Target, a histidine kinase from Actinomycetaceae (the sequence may be one domain of it): MTPSKPSHSQLPSTVARHLPTYDASAPCERLEDGRVVIAGKYAFFVASDEGVHLAAMWYEVQHARWNAEKRTLSVTWVDPDREPFTGVTISEDPERFMTLMSEAVSQSIVTQRSVTVDSGATVTAAIRRTADGQLFSTLVSDGPLTGEEAHQADALERDVREGVGLD
Starting binder, a nanobody: QVQLVESGGGLVQAGGSLRLSCAASGFTSGINFMYWYRQAPGKEREWVAAIYSYGSTTEYADSVKGRFTISRDNAKNTVYLQMNSLKPEDTAVYYCYVVLSRSYWGQGTQVTVSA

The predicted pose of the binder on its target:
């Protein structure tokens, strides 16, 4: 009969060889298209037996979300010009993997503040930490800003920078 | 526009050395994952070396360990492959490869190692 249980957290060796050695046992989820998403120590990866197709440091990730009805993992970036990632997982319940992703993203954020500007856009200013421990700020808007709203966004970023001593 | 430009290839006798360079331009953020691949005539493209966001984190294919060294200059967004003790089996087109939201390939540089 079938094996008692699959090890969906076990990264295939044919994929792991394309990753940093310390991520050879990293948490992963298989996608329906044959790729694997991996929650590495410092980075999120999308890879296959052919190699790594997408990579991002955790401090480059804005949000990771799971849609149970569509079994779709979605990842958005702090860089608004970077196309979001989506993938349909084989698993119907990747809750453990999603928790690990959320924790990794949270650990890259020192502090953040959000405001909704008059046009209805949400602006988020954050202080992020690189893998080397260096602090830097990001400023993200989910929509276009007017000149006055851009000044408001700049002030928000300045406030979070001052809060951690970057200026 | 994102561009990867390899250089440093050429003809060299067995036992010799070459240093390949890959200059990356058009990226708006730091490049954290850079690789060298190679493809010999009639063969599939194979992985050679990788360098990650820490300059101290490098990985090599077994066939080149101890002979090749990958390195990078972050200020110039340039990755290097120092190839020592070259063998005829190292003859191939060498490609720079960068991964971000998508993969980027250079056009390749030819390395020919004569017996």
């Amino acid at each position: 009969m079938t094996p008692s249980k699959p090890s969906h957290s076990q990264l295939p060796s044919t994929v792991a060889r394309h990753l940093p050695t310390y991520d050879a046992s990293a948490p992963c989820e298989r996608l329906e298209d044959g790729r694997v998403v991996i929650a590495g120590k410092y980075a999120f990866f999308v890879a296959s037996d052919e190699g790594v197709h997408l990579a991002a440091m955790w401090y480059e990730v804005q949000h990771a979300r799971w849609n149970a009805e569509k079994r779709t993992l979605s990842v958005t970036w702090v860089d608004p010009d970077r196309e979001p990632f989506t993938g349909v997982t084989i698993s119907e319940d990747p809750e453990r993997f999603m928790t690990l992703m959320s924790e990794a993203v949270s650990q890259s954020i020192v502090t953040q503040r959000s405001v909704t500007v008059d046009s209805g856009a949400t602006v988020t200013a954050a202080i992020r930490r690189t893998a080397d421990g260096q602090l830097f700020s990001t400023l993200v808007s989910d929509g276009p800003l007017t000149g006055e709203e851009a000044h408001q966004a700049d002030a928000l970023e300045r406030d979070v920078r001052e809060g951690v001593g970057l200026d | 526009q994102v561009q990867l430009v390899e250089s440093g290839g050429g003809l060299v006798q067995a036992g010799g050395s070459l240093r390949l360079s890959c200059a990356a331009s058009g990226f708006t953020s730091g490049i954290n994952f850079m690789y060298w691949y190679r493809q010999a005539p009639g063969k599939e493209r194979e992985w050679v070396a990788a360098i990650y966001s820490y300059g101290s984190t490098t990985e090599y294919a077994d066939s080149v360990k101890g002979r090749f060294t990958i390195s990078r200059d972050n200020a110039k967004n340039t990755v290097y492959l120092q190839m020592n003790s070259l063998k005829p089996e190292d003859t191939a087109v060498y490609y720079c490869y960068v991964v971000l939201s998508r993969s980027y390939w250079g056009q390749g540089t030819q390395v020919t190692v004569s017996a």

Everything said here about structure and binding is computed, not measured. Residue numbers simply count along each chain, so they do not follow an antibody numbering scheme.

The site on the target centers on a strand running from Gly51 to Met57, with Ala43 and Phe45 on strand beside it. Around this lie a helical pair, Arg17 and His18, the loop from Leu19 to Tyr22, a second helical pair, Tyr59 and Glu60, and the loop residues Tyr42, Glu50, Arg82 and Ala131. Much of the surface is greasy, but Glu60 and Arg17 offer charge, and exposed backbone offers hydrogen bonds.

The starting nanobody is the first current lead. In its CDR1, Asn32 touches Met57 and Phe33 rests on Ala43, Phe45, Ala55 and Met57. In CDR2, Tyr52 meets Pro20, Tyr54 meets Tyr42 and Ala131, and Glu59 hydrogen-bonds to Thr21. In CDR3, Tyr97, Val99 and Leu100 run along the central strand.

The first mutant is S101G+R102T, in CDR3. The pair is predicted to be neutral, and the current lead stays. Binder Ser101 packs against target Arg82, and Gly101 keeps only a light touch there and on Leu54. Residue 102 grazes His53 before and after. Neither side chain seems to carry much of the interface, which would fit the flat result.

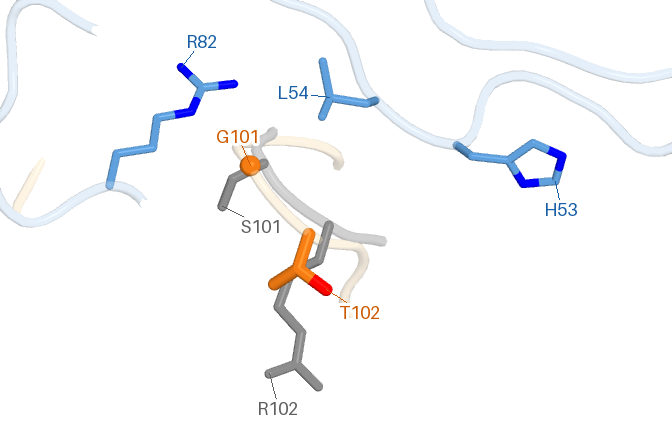
S101G+R102T near target His53, Leu54 and Arg82, with the old side chains gray, the new ones orange and the target's residues blue. These views use one predicted model apiece and draw its polar contacts as dashes; only those that persist from model to model count as bonds in the text.

Next comes N32W, in CDR1. Predicted binding is weaker, so the change is not kept. Asn32 is a small polar residue lying on Met57. With tryptophan the model settles on no reliable placement, so there are no new contacts to read. The much larger side chain may be hard to fit here.

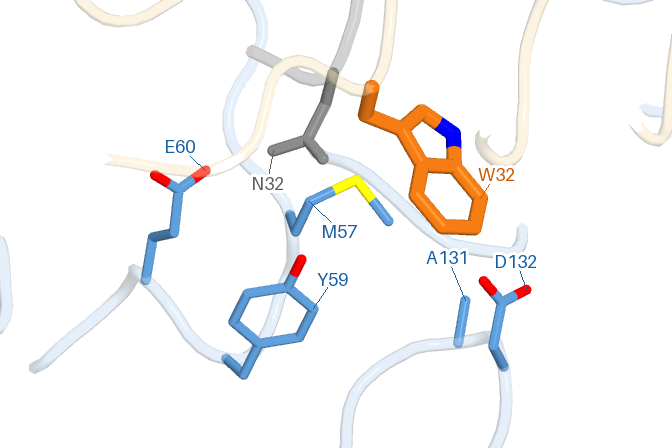
N32W, with target Met57, Tyr59, Glu60, Ala131 and Asp132.

The mutant T57V+E59F+S101W+S103T spans CDR2 and CDR3. It is predicted to bind worse, and the current lead stands. Glu59 hydrogen-bonds to Thr21, both to its backbone and to the residue's side, while Thr57 only grazes Tyr22, Ser101 packs on Arg82 and Ser103 grazes His53. The mutant has no dependable pose. Phenylalanine cannot replace the hydrogen bonds of Glu59, a likely cost, but four changes arrive together and the blame cannot be divided.

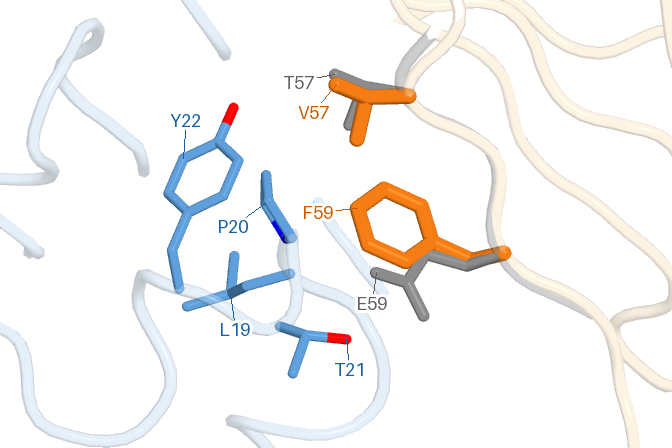
E59F and T57V, laid onto the earlier design's pose, near target Leu19, Pro20, Thr21 and Tyr22.

Y52F, in CDR2, removes a single hydroxyl. The change is predicted to be deleterious and is dropped. Tyr52 packs on Pro20, and phenylalanine could in principle do the same, yet the mutant's placement is uncertain. The hydroxyl has no recorded bond to the target, so the contacts do not explain this result.

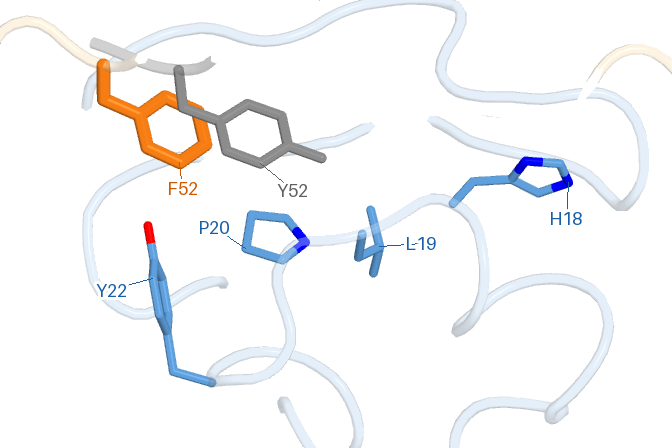
Y52F, with target His18, Leu19, Pro20 and Tyr22.

L100G strips a CDR3 residue of its side chain. Predicted binding is stronger, and the mutant becomes the current lead. Leu100 holds the target through its backbone, bonding to the backbone of Ala55 and to Arg82, and Gly100 keeps both bonds. Ser103 also gains a backbone-to-backbone bond with His53. The leucine side chain probably contributes little here, so losing it costs little.

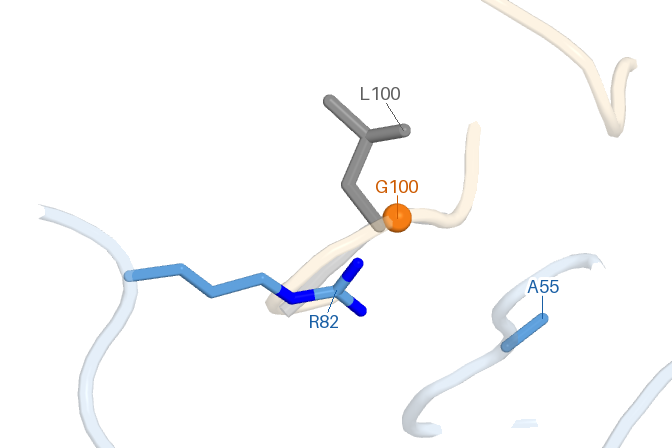
L100G beside target Ala55 and Arg82.

N32Y returns to CDR1. On its own it is predicted to weaken binding, and it is not carried forward. Tyr32 still packs on Met57 and adds both packing and a hydrogen bond to Glu60, while Tyr35 gains a bond to the backbone of His18. Against that, Phe33 lets go of Met57 and Gly100 loses its bond to Arg82. The new tyrosine may crowd its bulky neighbor Phe33.

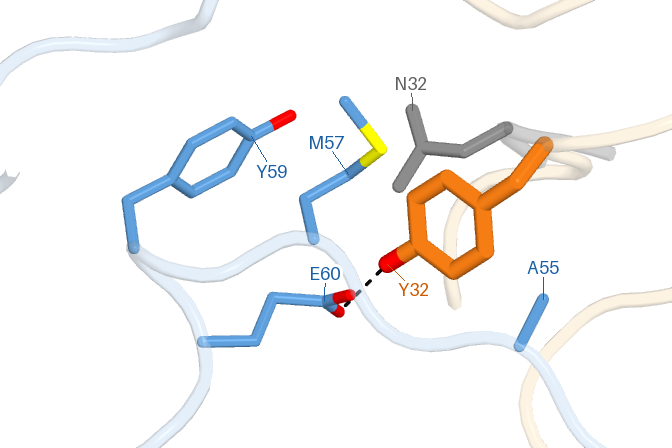
N32Y, with target Ala55, Met57, Tyr59 and Glu60.

N32Y+F33L pairs that same tyrosine with a smaller neighbor. This mutant is predicted to bind better than the current lead and takes its place. Tyr32 now reaches Ala55 as well as Met57 and Glu60, and keeps its hydrogen bond to Glu60. Leu33 packs on Phe45, Val52 and Ala55, and Tyr97 adds packing on Val52. The bond from Gly100 to Arg82 is still missing, so that loss is tolerable. Since N32Y alone does worse, F33L makes the difference once Tyr32 is present, perhaps because leucine leaves more room.

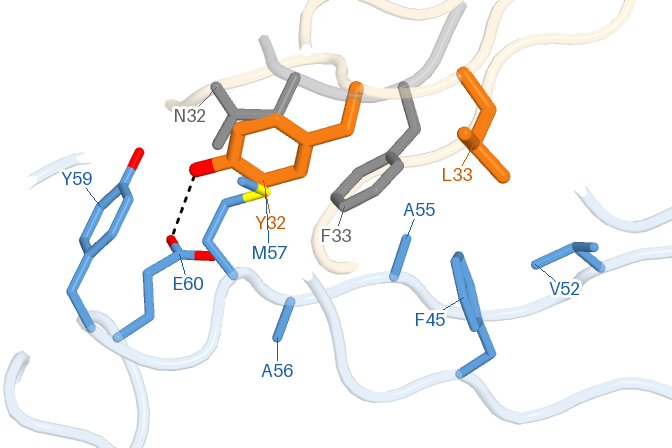
N32Y+F33L, with target Phe45, Val52, Ala55, Ala56, Met57, Tyr59 and Glu60.

G55T adds a side chain in CDR2. The change is predicted to be beneficial, and it joins the current lead. Gly55 has no lasting contact with the target, whereas Thr55 packs on Tyr42. A small side chain here probably covers surface that glycine leaves bare.

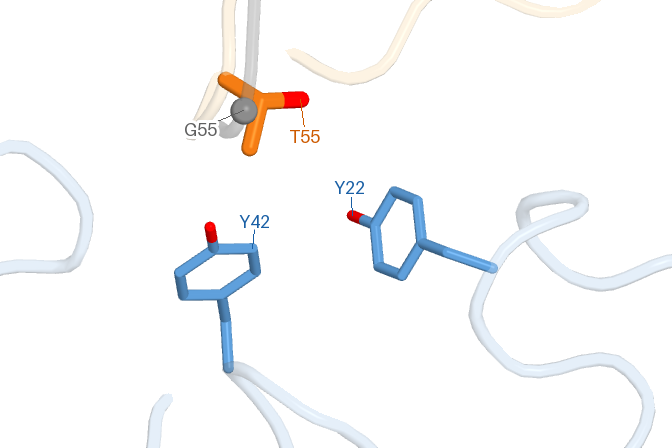
G55T near target Tyr22 and Tyr42.

M34I+Y52I+S53T+T57S combines one CDR1 change with three in CDR2. It is predicted to strengthen binding and becomes the current lead. Ile52 keeps the packing on Pro20 that Tyr52 had, while positions 34, 53 and 57 have no steady target contact before or after. Elsewhere, Tyr32 gains Ala56, and the framework residue Trp47 hydrogen-bonds to the backbone of Arg17. A greasy residue plausibly suits Pro20, but the improvement belongs to the set and not to any one member.

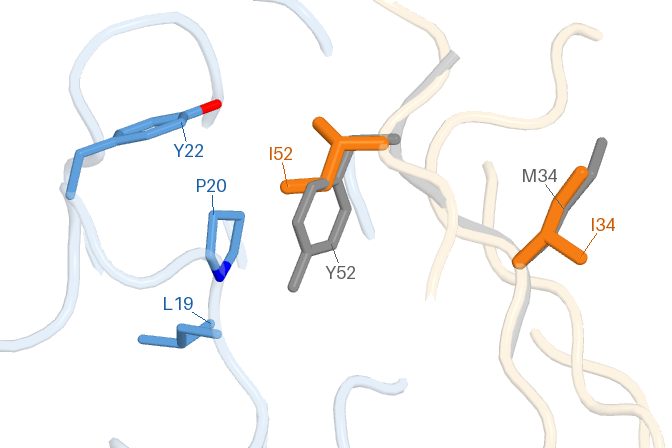
Y52I and M34I, with target Leu19, Pro20 and Tyr22.

Y32D+L33F+I52F+T55G touches four positions already altered. Predicted binding is far weaker, and the current lead stays. Asp32 keeps Met57 but loses Ala55, Ala56 and Glu60. Phe33 regains Ala43 and Met57, Phe52 packs on Leu19 and Pro20, and Gly55 gives up Tyr42. Tyr37 and Trp47 also lose their holds on His18 and Arg17. An aspartate facing Glu60 sets like charge near like, a probable part of the penalty, though the changes are not separated.

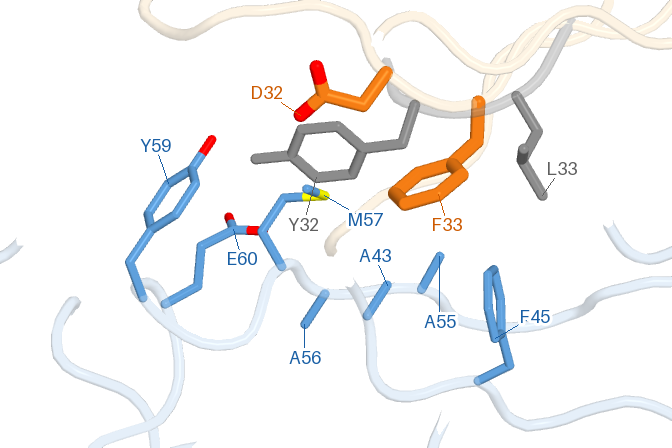
L33F and Y32D, with target Ala43, Phe45, Ala55, Ala56, Met57, Tyr59 and Glu60.

L33P+Y35F+R102G+S103H mixes CDR1 and CDR3. The mutant is predicted to bind far worse and is set aside. In the current lead, Leu33 packs on Phe45 and Val52, Tyr35 bonds to the backbone of His18, and Ser103 both packs on His53 and pairs with its backbone. Arg102 only grazes His53. No trustworthy pose shows what replaces these. Phenylalanine at 35 has no hydroxyl for the His18 bond, which may hurt, but the contributions stay tangled.

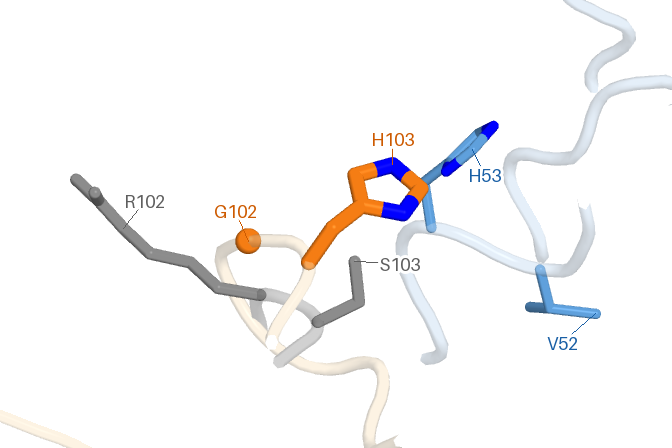
S103H and R102G, laid onto the earlier design's pose, near target Val52 and His53.

Y35F+Y54K+T55S+G100L puts leucine back at position 100. Predicted binding is much weaker, and the current lead is unchanged. Tyr54 packs on Tyr42, Met57 and Ala131, Thr55 also covers Tyr42, and Gly100 pairs with the backbone of Ala55. The mutant's pose is unreliable. Swapping aromatic Tyr54 for charged lysine probably suits this largely greasy patch poorly, but it is not tested alone.

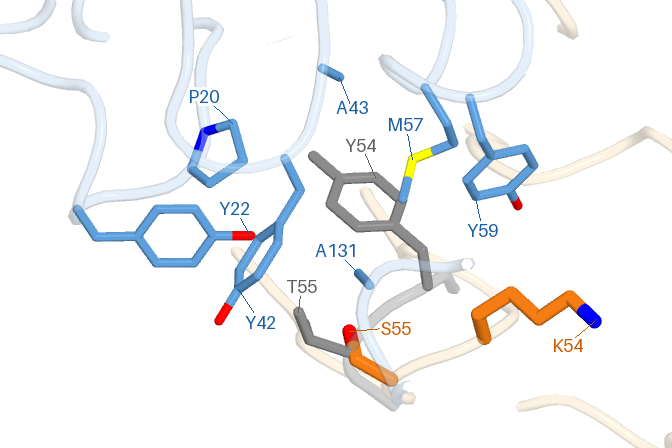
Y54K and T55S, with target Pro20, Tyr22, Tyr42, Ala43, Met57, Tyr59 and Ala131.

Y32W+L33K alters the two neighbors in CDR1. It is predicted to be strongly deleterious, and the current lead holds. Tyr32 has its contacts along Ala55, Ala56, Met57 and Glu60, and Leu33 sits on Phe45 and Val52. The model gives no firm placement for the replacements. A charged lysine against Phe45 and Val52 is a likely problem, though tryptophan may share the blame.

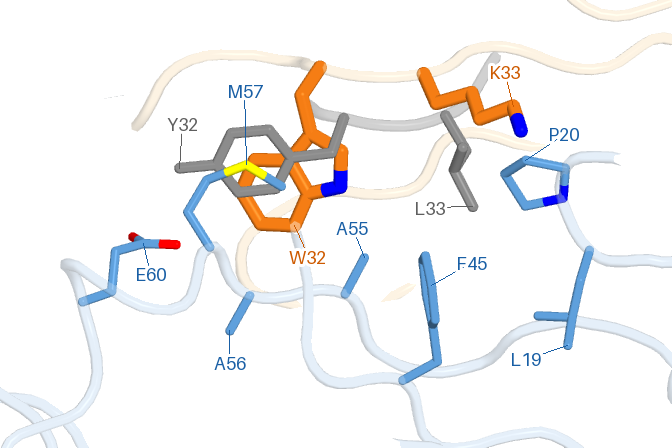
Y32W+L33K, laid onto the earlier design's pose, with target Leu19, Pro20, Phe45, Ala55, Ala56, Met57 and Glu60.

L33I+Y54N changes one residue in CDR1 and one in CDR2. Predicted binding is far weaker, so neither is kept. The binder shifts on the target, and both Ile33 and Asn54 end without steady contact. Tyr32 loses Glu60 and Tyr37 loses its packing on His18, while Trp47, Glu59 and Val99 pick up contacts with Thr21, Tyr22 and Ala55. Asparagine lacks the broad aromatic face of Tyr54, a plausible cause, but L33I cannot be cleared.

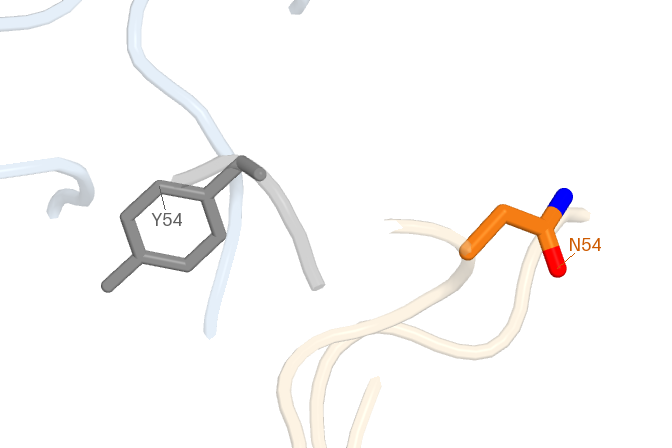
Y54N, with the old binder laid onto the new pose and no target residue close enough to be drawn.

L33K+Y35F+Y54V+G100M covers all three CDRs. This mutant is predicted to bind far worse, and the current lead remains. At stake are the packing of Leu33 and Tyr54, the bond from Tyr35 to the backbone of His18, and the backbone pairing of Gly100 with Ala55. None can be traced in the mutant, whose pose is not dependable. Lysine's charge beside Phe45 and Val52 is again a reasonable suspect, one among four.

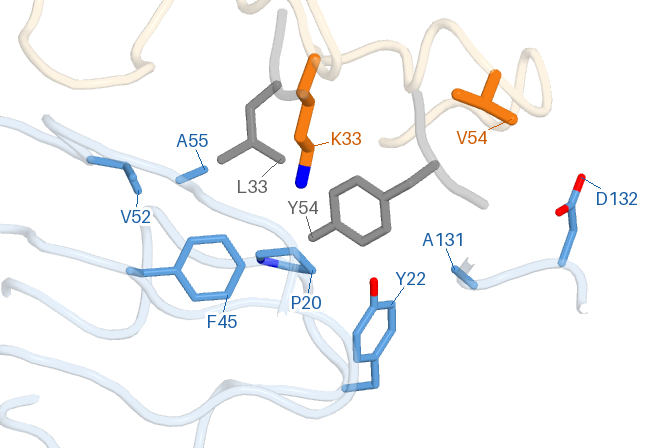
Y54V and L33K, laid onto the earlier design's pose, with target Pro20, Tyr22, Phe45, Val52, Ala55, Ala131 and Asp132.

Y32V+L33D+E59F+S103T also spans all three CDRs. It is predicted to weaken binding greatly, and the current lead is retained. Valine cannot make the hydrogen bond that Tyr32 has with Glu60, and phenylalanine cannot make those of Glu59 with Thr21. Leu33 and Ser103 give up their known places on Phe45, Val52 and His53 to an uncertain pose. Lost polar contacts probably matter, but their shares are unknown.

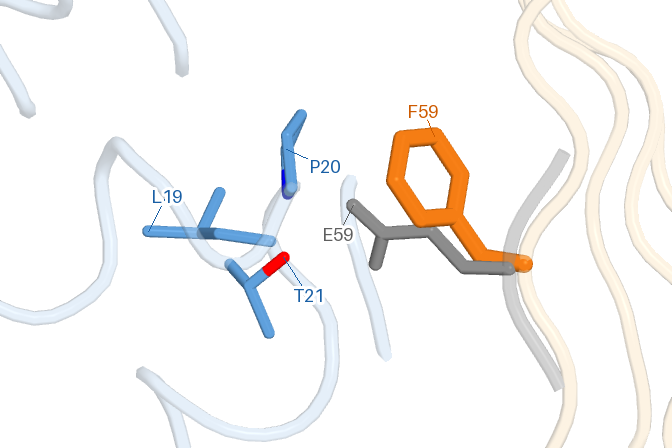
E59F, laid onto the earlier design's pose, near target Leu19, Pro20 and Thr21.

The overall best is therefore the mutant that brought in M34I+Y52I+S53T+T57S, on top of L100G, N32Y+F33L and G55T. It is predicted to bind far better than the starting nanobody.

Best design: QVQLVESGGGLVQAGGSLRLSCAASGFTSGIYLIYWYRQAPGKEREWVAAIITYTSSTEYADSVKGRFTISRDNAKNTVYLQMNSLKPEDTAVYYCYVVGSRSYWGQGTQVTVSA

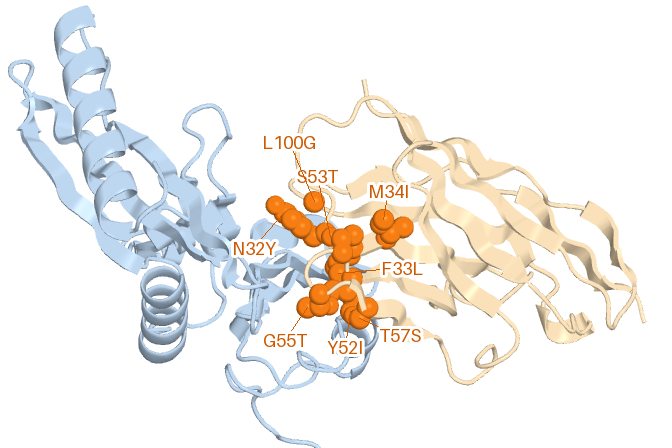
The whole final complex, with the target pale blue, the binder pale orange and the side chains that differ from the start shown as orange spheres.

What does this target want from a binder? At position 32, the predictions favor a tyrosine that can lie along Ala55 to Met57 and hydrogen-bond to Glu60, provided position 33 is leucine. Tryptophan alone does worse, and aspartate and valine appear only in poor combinations. At 33, a greasy side chain suits Phe45 and Val52. Leucine beats phenylalanine beside Tyr32, while lysine, aspartate, proline and isoleucine all sit in much weaker mutants, each with other changes.

In CDR2, isoleucine at 52 serves Pro20 well within its set, whereas phenylalanine in place of the original tyrosine does not. Tyr54 is best left aromatic, since every mutant that replaces it fares far worse, always in company. A threonine at 55 helps cover Tyr42. Glu59 should probably stay, for its bonds to Thr21, and so should Tyr35, for its bond to the backbone of His18, although neither is tested alone.

In CDR3, the backbone does much of the work along His53 to Ala55. Glycine at 100 is favored over leucine, and Ser103 is safest untouched, while 101 and 102 tolerate small changes in the starting design. Framework residues Tyr37, Glu44 and Trp47 reach His18 and Arg17 in the best model, with a salt bridge from Glu44 to Arg17. They are never varied, so their value is inferred from contacts only. Above all, the predictions advise against placing charge on the greasy strand, negative charge near Glu60, or bulk at 32 without room beside it.